The target was the bacterial bifunctional protein PyrR.

Target sequence: MAEKAVILDAQAVRRALVRIAHEIVERNKGTEDVVLVGIRTRGVHLAQRLSAMIASFEEGTVPVGSLDVTHYRDDRARSGEARREPRIQSADIPVSVTGRRVVLVDDVLYTGRTVRAAMDALIDVGRPRSIQLAVLIDRGHRELPIRPDYVGKNVPTSREETVAVRLQEVDGVDRVVIEGAGGGSSRPPGS

Starting minibinder sequence: NKEEKKKELFKLFLAVHEKFRKGEGGIDFDIFIKLYKKFRRLWDNGFTEEEFEKLAKEMRKYQ

All structures and changes in binding described here were computed by a predictive model, not measured in the laboratory.

The first variant, F20M/Y36N, had weaker predicted binding than the starting design. It removed an aromatic side chain from each of the binder's first two helices. Neither design could be placed reliably on the target, so no contact explained the difference, and the starting sequence remained the working design.

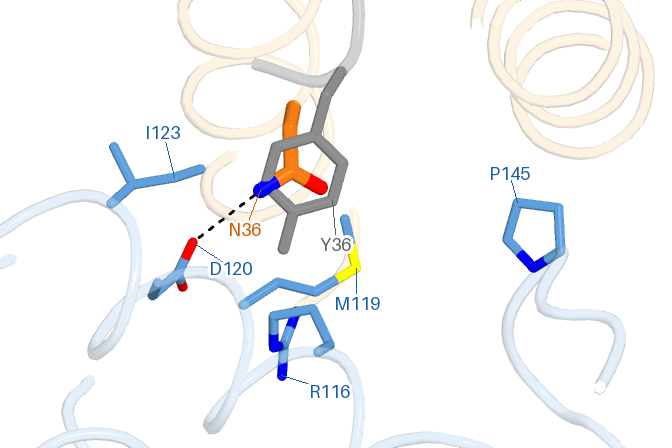
Binder replacement Y36N, with the old side chain in gray, the new one in orange and target residues, including M119, D120 and I123, in blue. The close-ups each come from a single predicted structure, whose polar contacts are dashed; some don't hold up in repeat predictions, and the text doesn't count them.

E18F/D44S was computed to be unfavorable and was set aside. It exchanged two acidic residues for an aromatic ring in helix 1 and a small polar side chain in helix 2. The binder's position remained uncertain, leaving the cause unresolved.

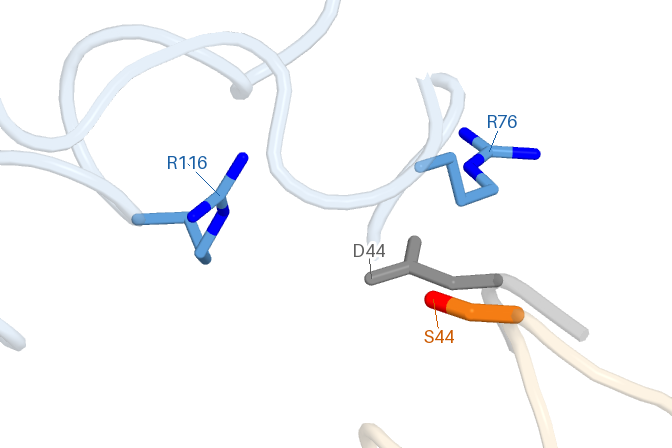
Binder replacement D44S with target residues R76 and R116.

F29L made the design less likely to bind, by the model. Leucine kept this helix 2 position hydrophobic but lacked the broad face of phenylalanine. Without a dependable model of the complex, the loss could not be traced to a contact.

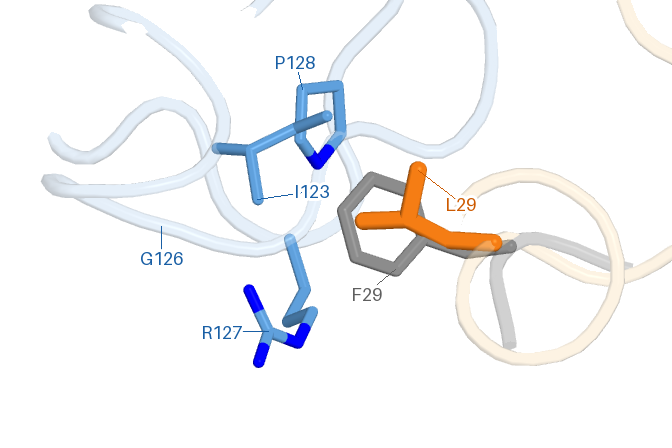
Binder replacement F29L with target residues I123, G126, R127 and P128.

With F20W/R40F, predicted binding was far stronger, and the variant became the working design. The binder now adopted a well-defined position. In helix 1, W20 lay against target R129, S130 and I131 and hydrogen-bonded to the R129 backbone. In helix 2, F40 contacted target R116, L144 and P145. Tryptophan offers a hydrogen-bond donor that phenylalanine lacks, while R40F plausibly removed repulsion from target R116 and added nonpolar packing. Their separate contributions were not resolved.

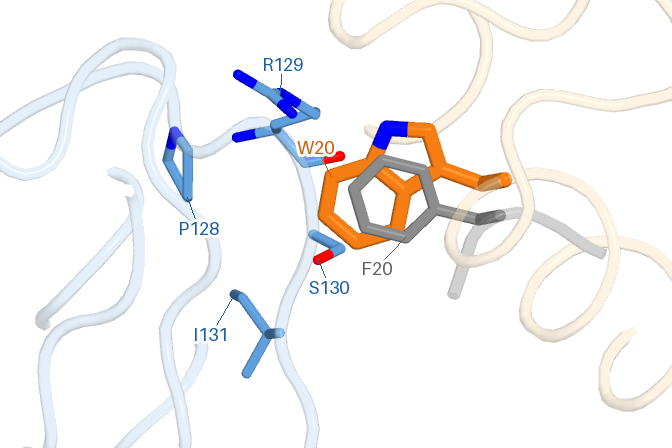
Binder replacement F20W with target residues P128, R129, S130 and I131.

F29R/F40D was computed to be strongly unfavorable. In the working design, F29 rested on target I123, R127 and P128, and F40 on target R116, L144 and P145. With charges in place of both helix 2 rings, the binder no longer had a reliable placement, suggesting that one or both sites needed a nonpolar partner.

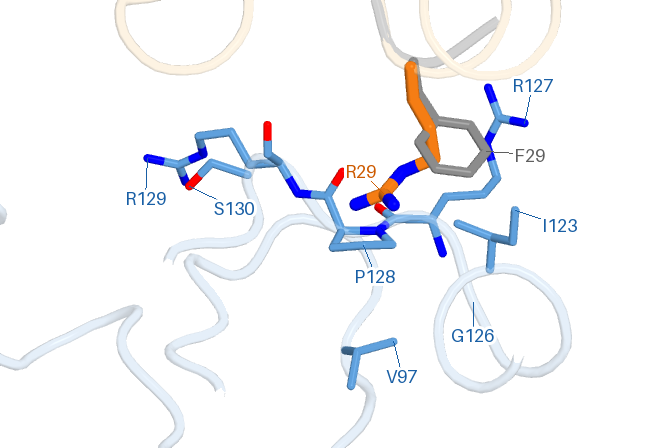
Binder replacement F29R, overlaid on the earlier design's pose, with target residues including I123, R127 and P128.

R21K, in helix 1, made the design far more likely to bind, by the model, and was carried forward. Arginine had contacted target S130 and Q132 and formed a salt bridge with D149. Lysine kept that bridge, packed against D149 and hydrogen-bonded to the backbone of target R147, while binder W20 gained contact with target P128. Since the charge was unchanged, the benefit probably came from the fit of the slimmer side chain.

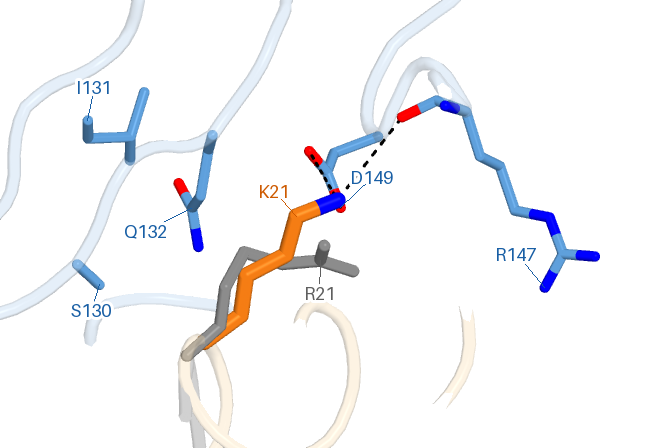
Binder replacement R21K with target residues including S130, Q132, R147 and D149.

F10W/K21E left predicted binding about the same and was not adopted. In helix 1, W10 extended the original contacts with target L144 and P145 to R142 and E143. Binder E21 gave up the salt bridge and brought a negative charge near target D149, but hydrogen-bonded to Q132. Binder Y36 and W43 lost their packing against target D120 and L144, respectively. Gains may have offset losses, or the salt bridge may have been dispensable.

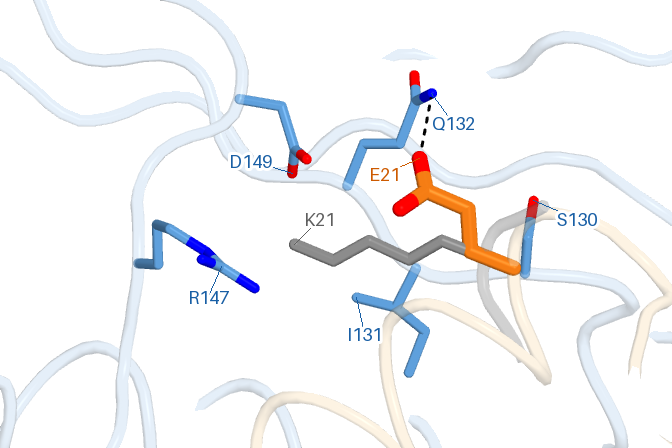
Binder replacement K21E with target residues including S130, Q132 and D149.

Predicted binding was much weaker for I33W/D44Q, both in helix 2. W33 kept the contact with target I123 and also reached D120, while Q44 replaced a salt bridge to target R116 with a hydrogen bond. In helix 1, F10 lost contact with target L144, and F13 and L14 with target P145. The bulky tryptophan may have shifted the binder, although the missing charge pair could also have contributed.

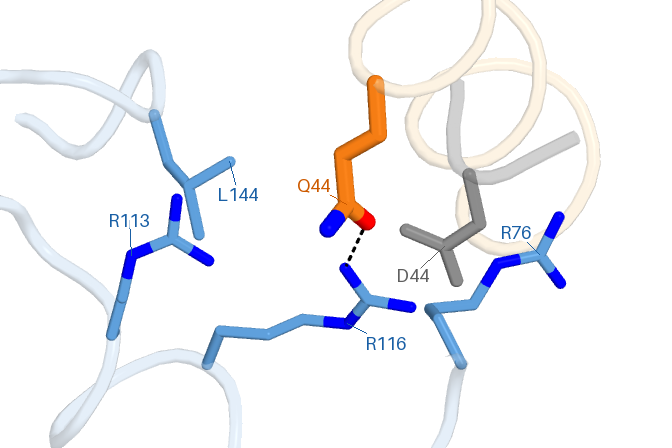
Binder replacement D44Q with target residues including R116 and L144.

The single replacement D44L was computed to be unfavorable. Leucine only grazed target R116 and L144, where aspartate had formed a salt bridge with R116. Binder W20 lost contact with target P128, and binder W43 traded packing against target L144 for a hydrogen bond to the E143 backbone. The result suggested that an acidic partner for R116 was worth more here than added nonpolar surface.

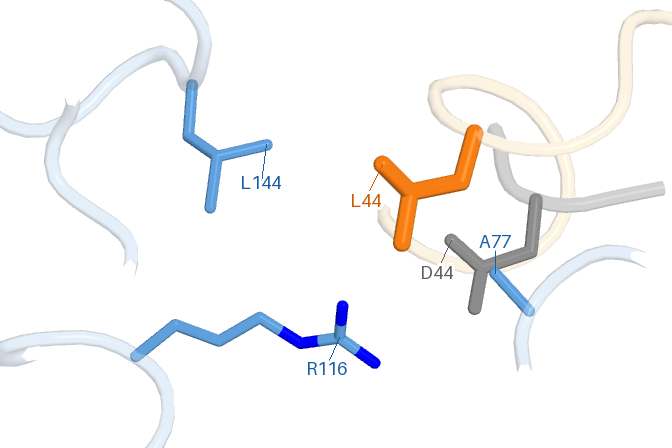
Binder replacement D44L with target residues A77, R116 and L144.

By the model, F32N/F39Y was much less likely to bind. Of these helix 2 residues, Y39 preserved the contact with target P145, whereas the small, polar N32 lost target M119 and found no consistent partner. Binder H17 also separated from M119, and binder F29 from target I123. Reduced hydrophobic packing around M119 was the likelier cause, though a cost from the tyrosine hydroxyl was not excluded.

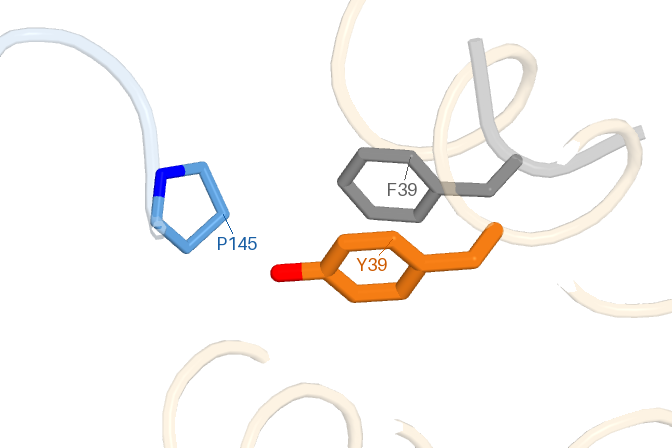
Binder replacement F39Y with target residue P145.

L14W/F40K gave far weaker predicted binding. Both original residues had contacted target P145, and neither replacement did, although W14 still met target R147 and K40 still met R116. Binder F13 lost P145 as well, and binder F10 and H17 lost target L144 and M119, respectively. A new salt bridge from K40 to target D120, and new contact between binder W43 and P145, apparently could not make up for the disrupted packing.

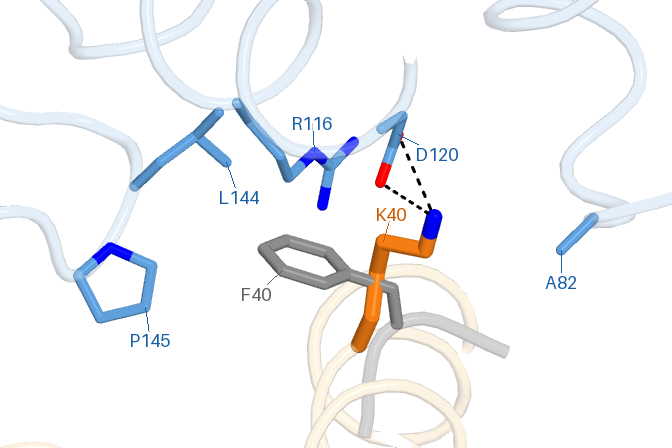
Binder replacement F40K with target residues including R116, D120 and P145.

The pair W20I/I33L was computed to be highly unfavorable. I20 made only marginal contact with target R129, giving up the backbone hydrogen bond and the broad coverage of P128 through I131. Binder H17 also lost target M119. Because L33 retained target I123 and added R127, the contacts pointed mainly to the missing ring at position 20, although the replacements were not tested separately.

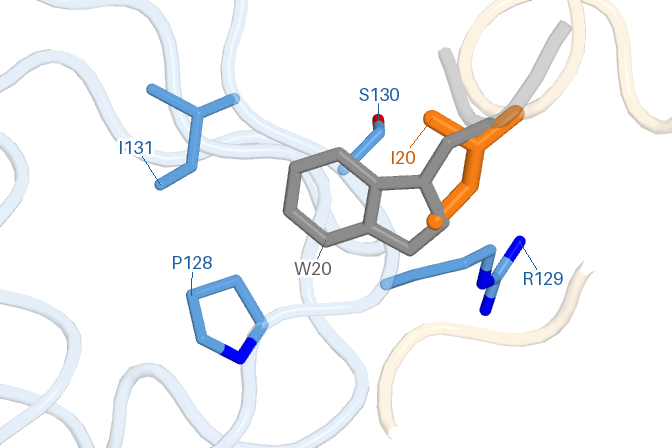
Binder replacement W20I with target residues P128, R129, S130 and I131.

F10M/E18D was computed to be roughly neutral, and the working design was kept. Methionine covered target L144 and P145 as phenylalanine had, suggesting that position 10 did not need a ring. Binder E18 had sat near the like-charged target D149, whereas the shorter D18 merely brushed target R147. Any relief of repulsion brought no evident net benefit.

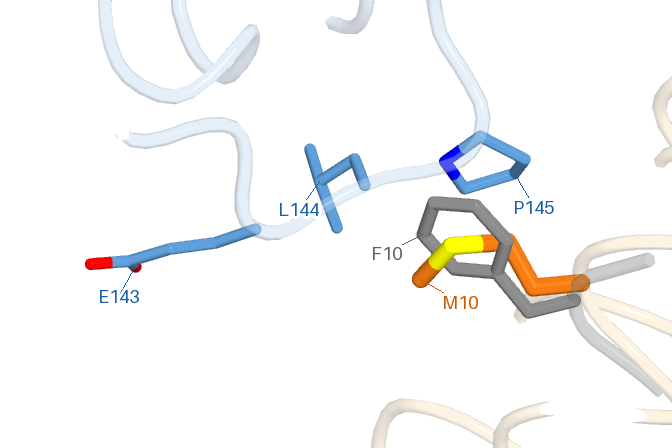
Binder replacement F10M with target residues E143, L144 and P145.

L14K greatly weakened predicted binding. Leucine at this helix 1 position had contacted both target P145 and R147, but lysine retained only R147. The replacement probably cost nonpolar packing on the proline ring while placing a positive charge beside an arginine. The earlier variant containing W14 had lost the same proline contact.

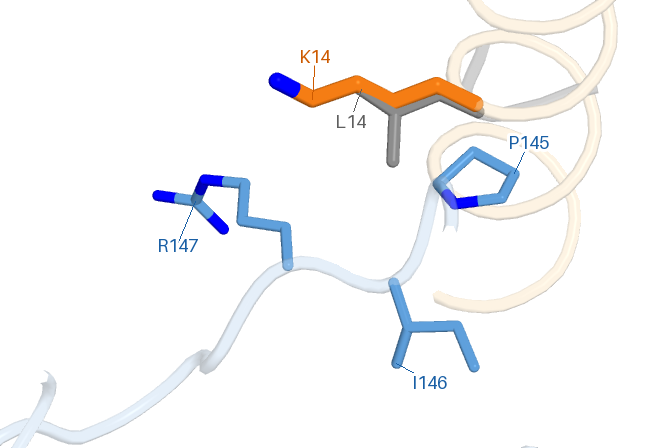
Binder replacement L14K with target residues P145, I146 and R147.

The W20Y variant was about as likely to bind as the working design, by the model, and was not retained. Like tryptophan, tyrosine lay along target R129, S130 and I131, but it hydrogen-bonded to the backbone of P128 instead of R129. This site therefore appeared to accept either aromatic side chain bearing a hydrogen-bond donor.

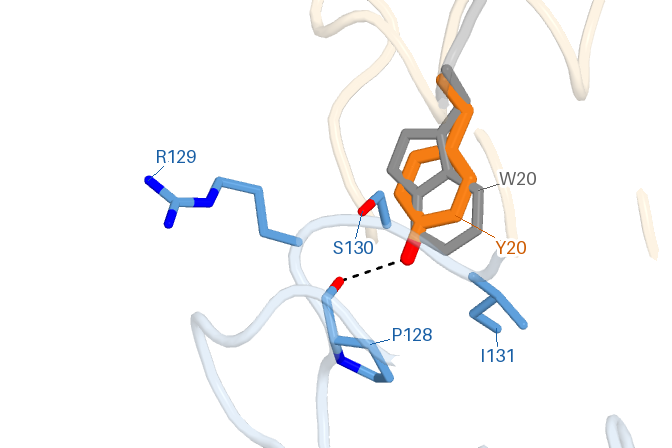
Binder replacement W20Y with target residues P128, R129, S130 and I131.

For F10L/K21Y, predicted binding was much weaker. L10 kept target P145 but lost L144. Y21 contacted only target S130, without lysine's salt bridge to D149 or hydrogen bond to the R147 backbone. Binder H17 and W20 also lost target M119 and P128, respectively. Unlike glutamate at position 21, the bulky tyrosine formed no substitute hydrogen bond, which may partly explain the different outcomes.

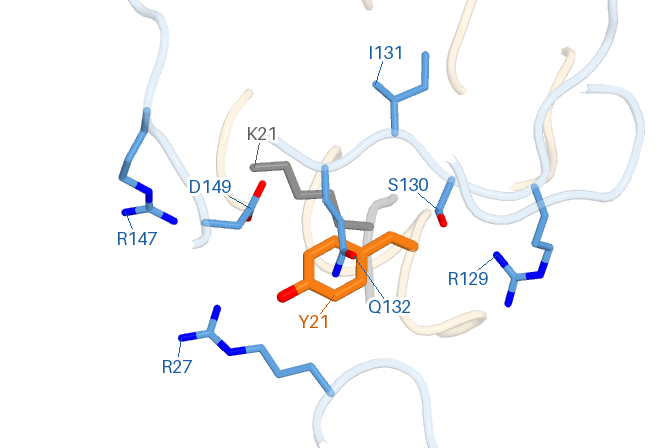
Binder replacement K21Y with target residues including S130, R147 and D149.

F10A/I33Y was computed to be favorable and became the working design. A10 kept target P145 but lost L144, while Y33 packed against target I123 as isoleucine had. Elsewhere, binder K37 gained a salt bridge with target D124, and binder K21 gained contact with target Q132. The benefit may have come from this adjustment of the interface and could not be assigned to either replacement. That position 10 could give up L144 here also suggested that K21Y had been the costlier part of F10L/K21Y.

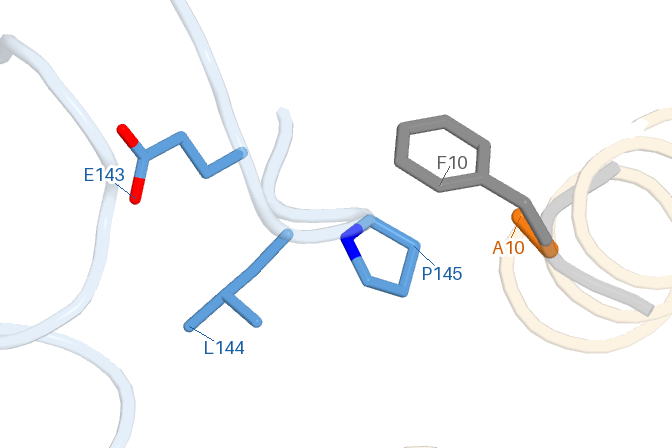
Binder replacement F10A with target residues E143, L144 and P145.

The best design overall carried F10A/F20W/R21K/I33Y/R40F. Its interface was modelled with confidence, and its predicted binding was far stronger than that of the starting design.

Final sequence: NKEEKKKELAKLFLAVHEKWKKGEGGIDFDIFYKLYKKFFRLWDNGFTEEEFEKLAKEMRKYQ

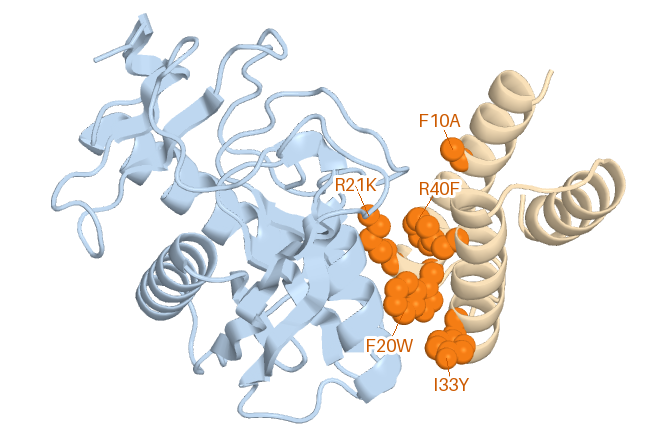
The final complex, with the target in pale blue, the binder in pale orange and side chains that differ from the start as orange spheres.

Overall, the predictions favored two binder helices covering two nonpolar patches on PyrR. Binder F13, L14, F39, F40 and W43 gathered around target P145 and neighboring L144, while binder H17, F29, F32, Y33 and Y36 covered the patch formed by target M119 and I123. Position 20 was best served by an aromatic hydrogen-bond donor, tryptophan or tyrosine, facing the target backbone at P128 and R129. Complementary charges bordered this core, pairing binder K21, D30, K37 and D44 with target D149, R127, D124 and R116, respectively. Single replacements supported lysine over arginine at position 21 and aspartate over leucine at 44, whereas D30 and K37 were never varied.

Position 10 appeared tolerant, with alanine, methionine and tryptophan each accepted within a double replacement. The predictions disfavored lysine at 14 and loss of the acid at 44. On the less direct evidence of paired replacements, they also argued against charges at 29 and 40, a small polar residue at 32, isoleucine at 20, tyrosine at 21 and tryptophan at 33.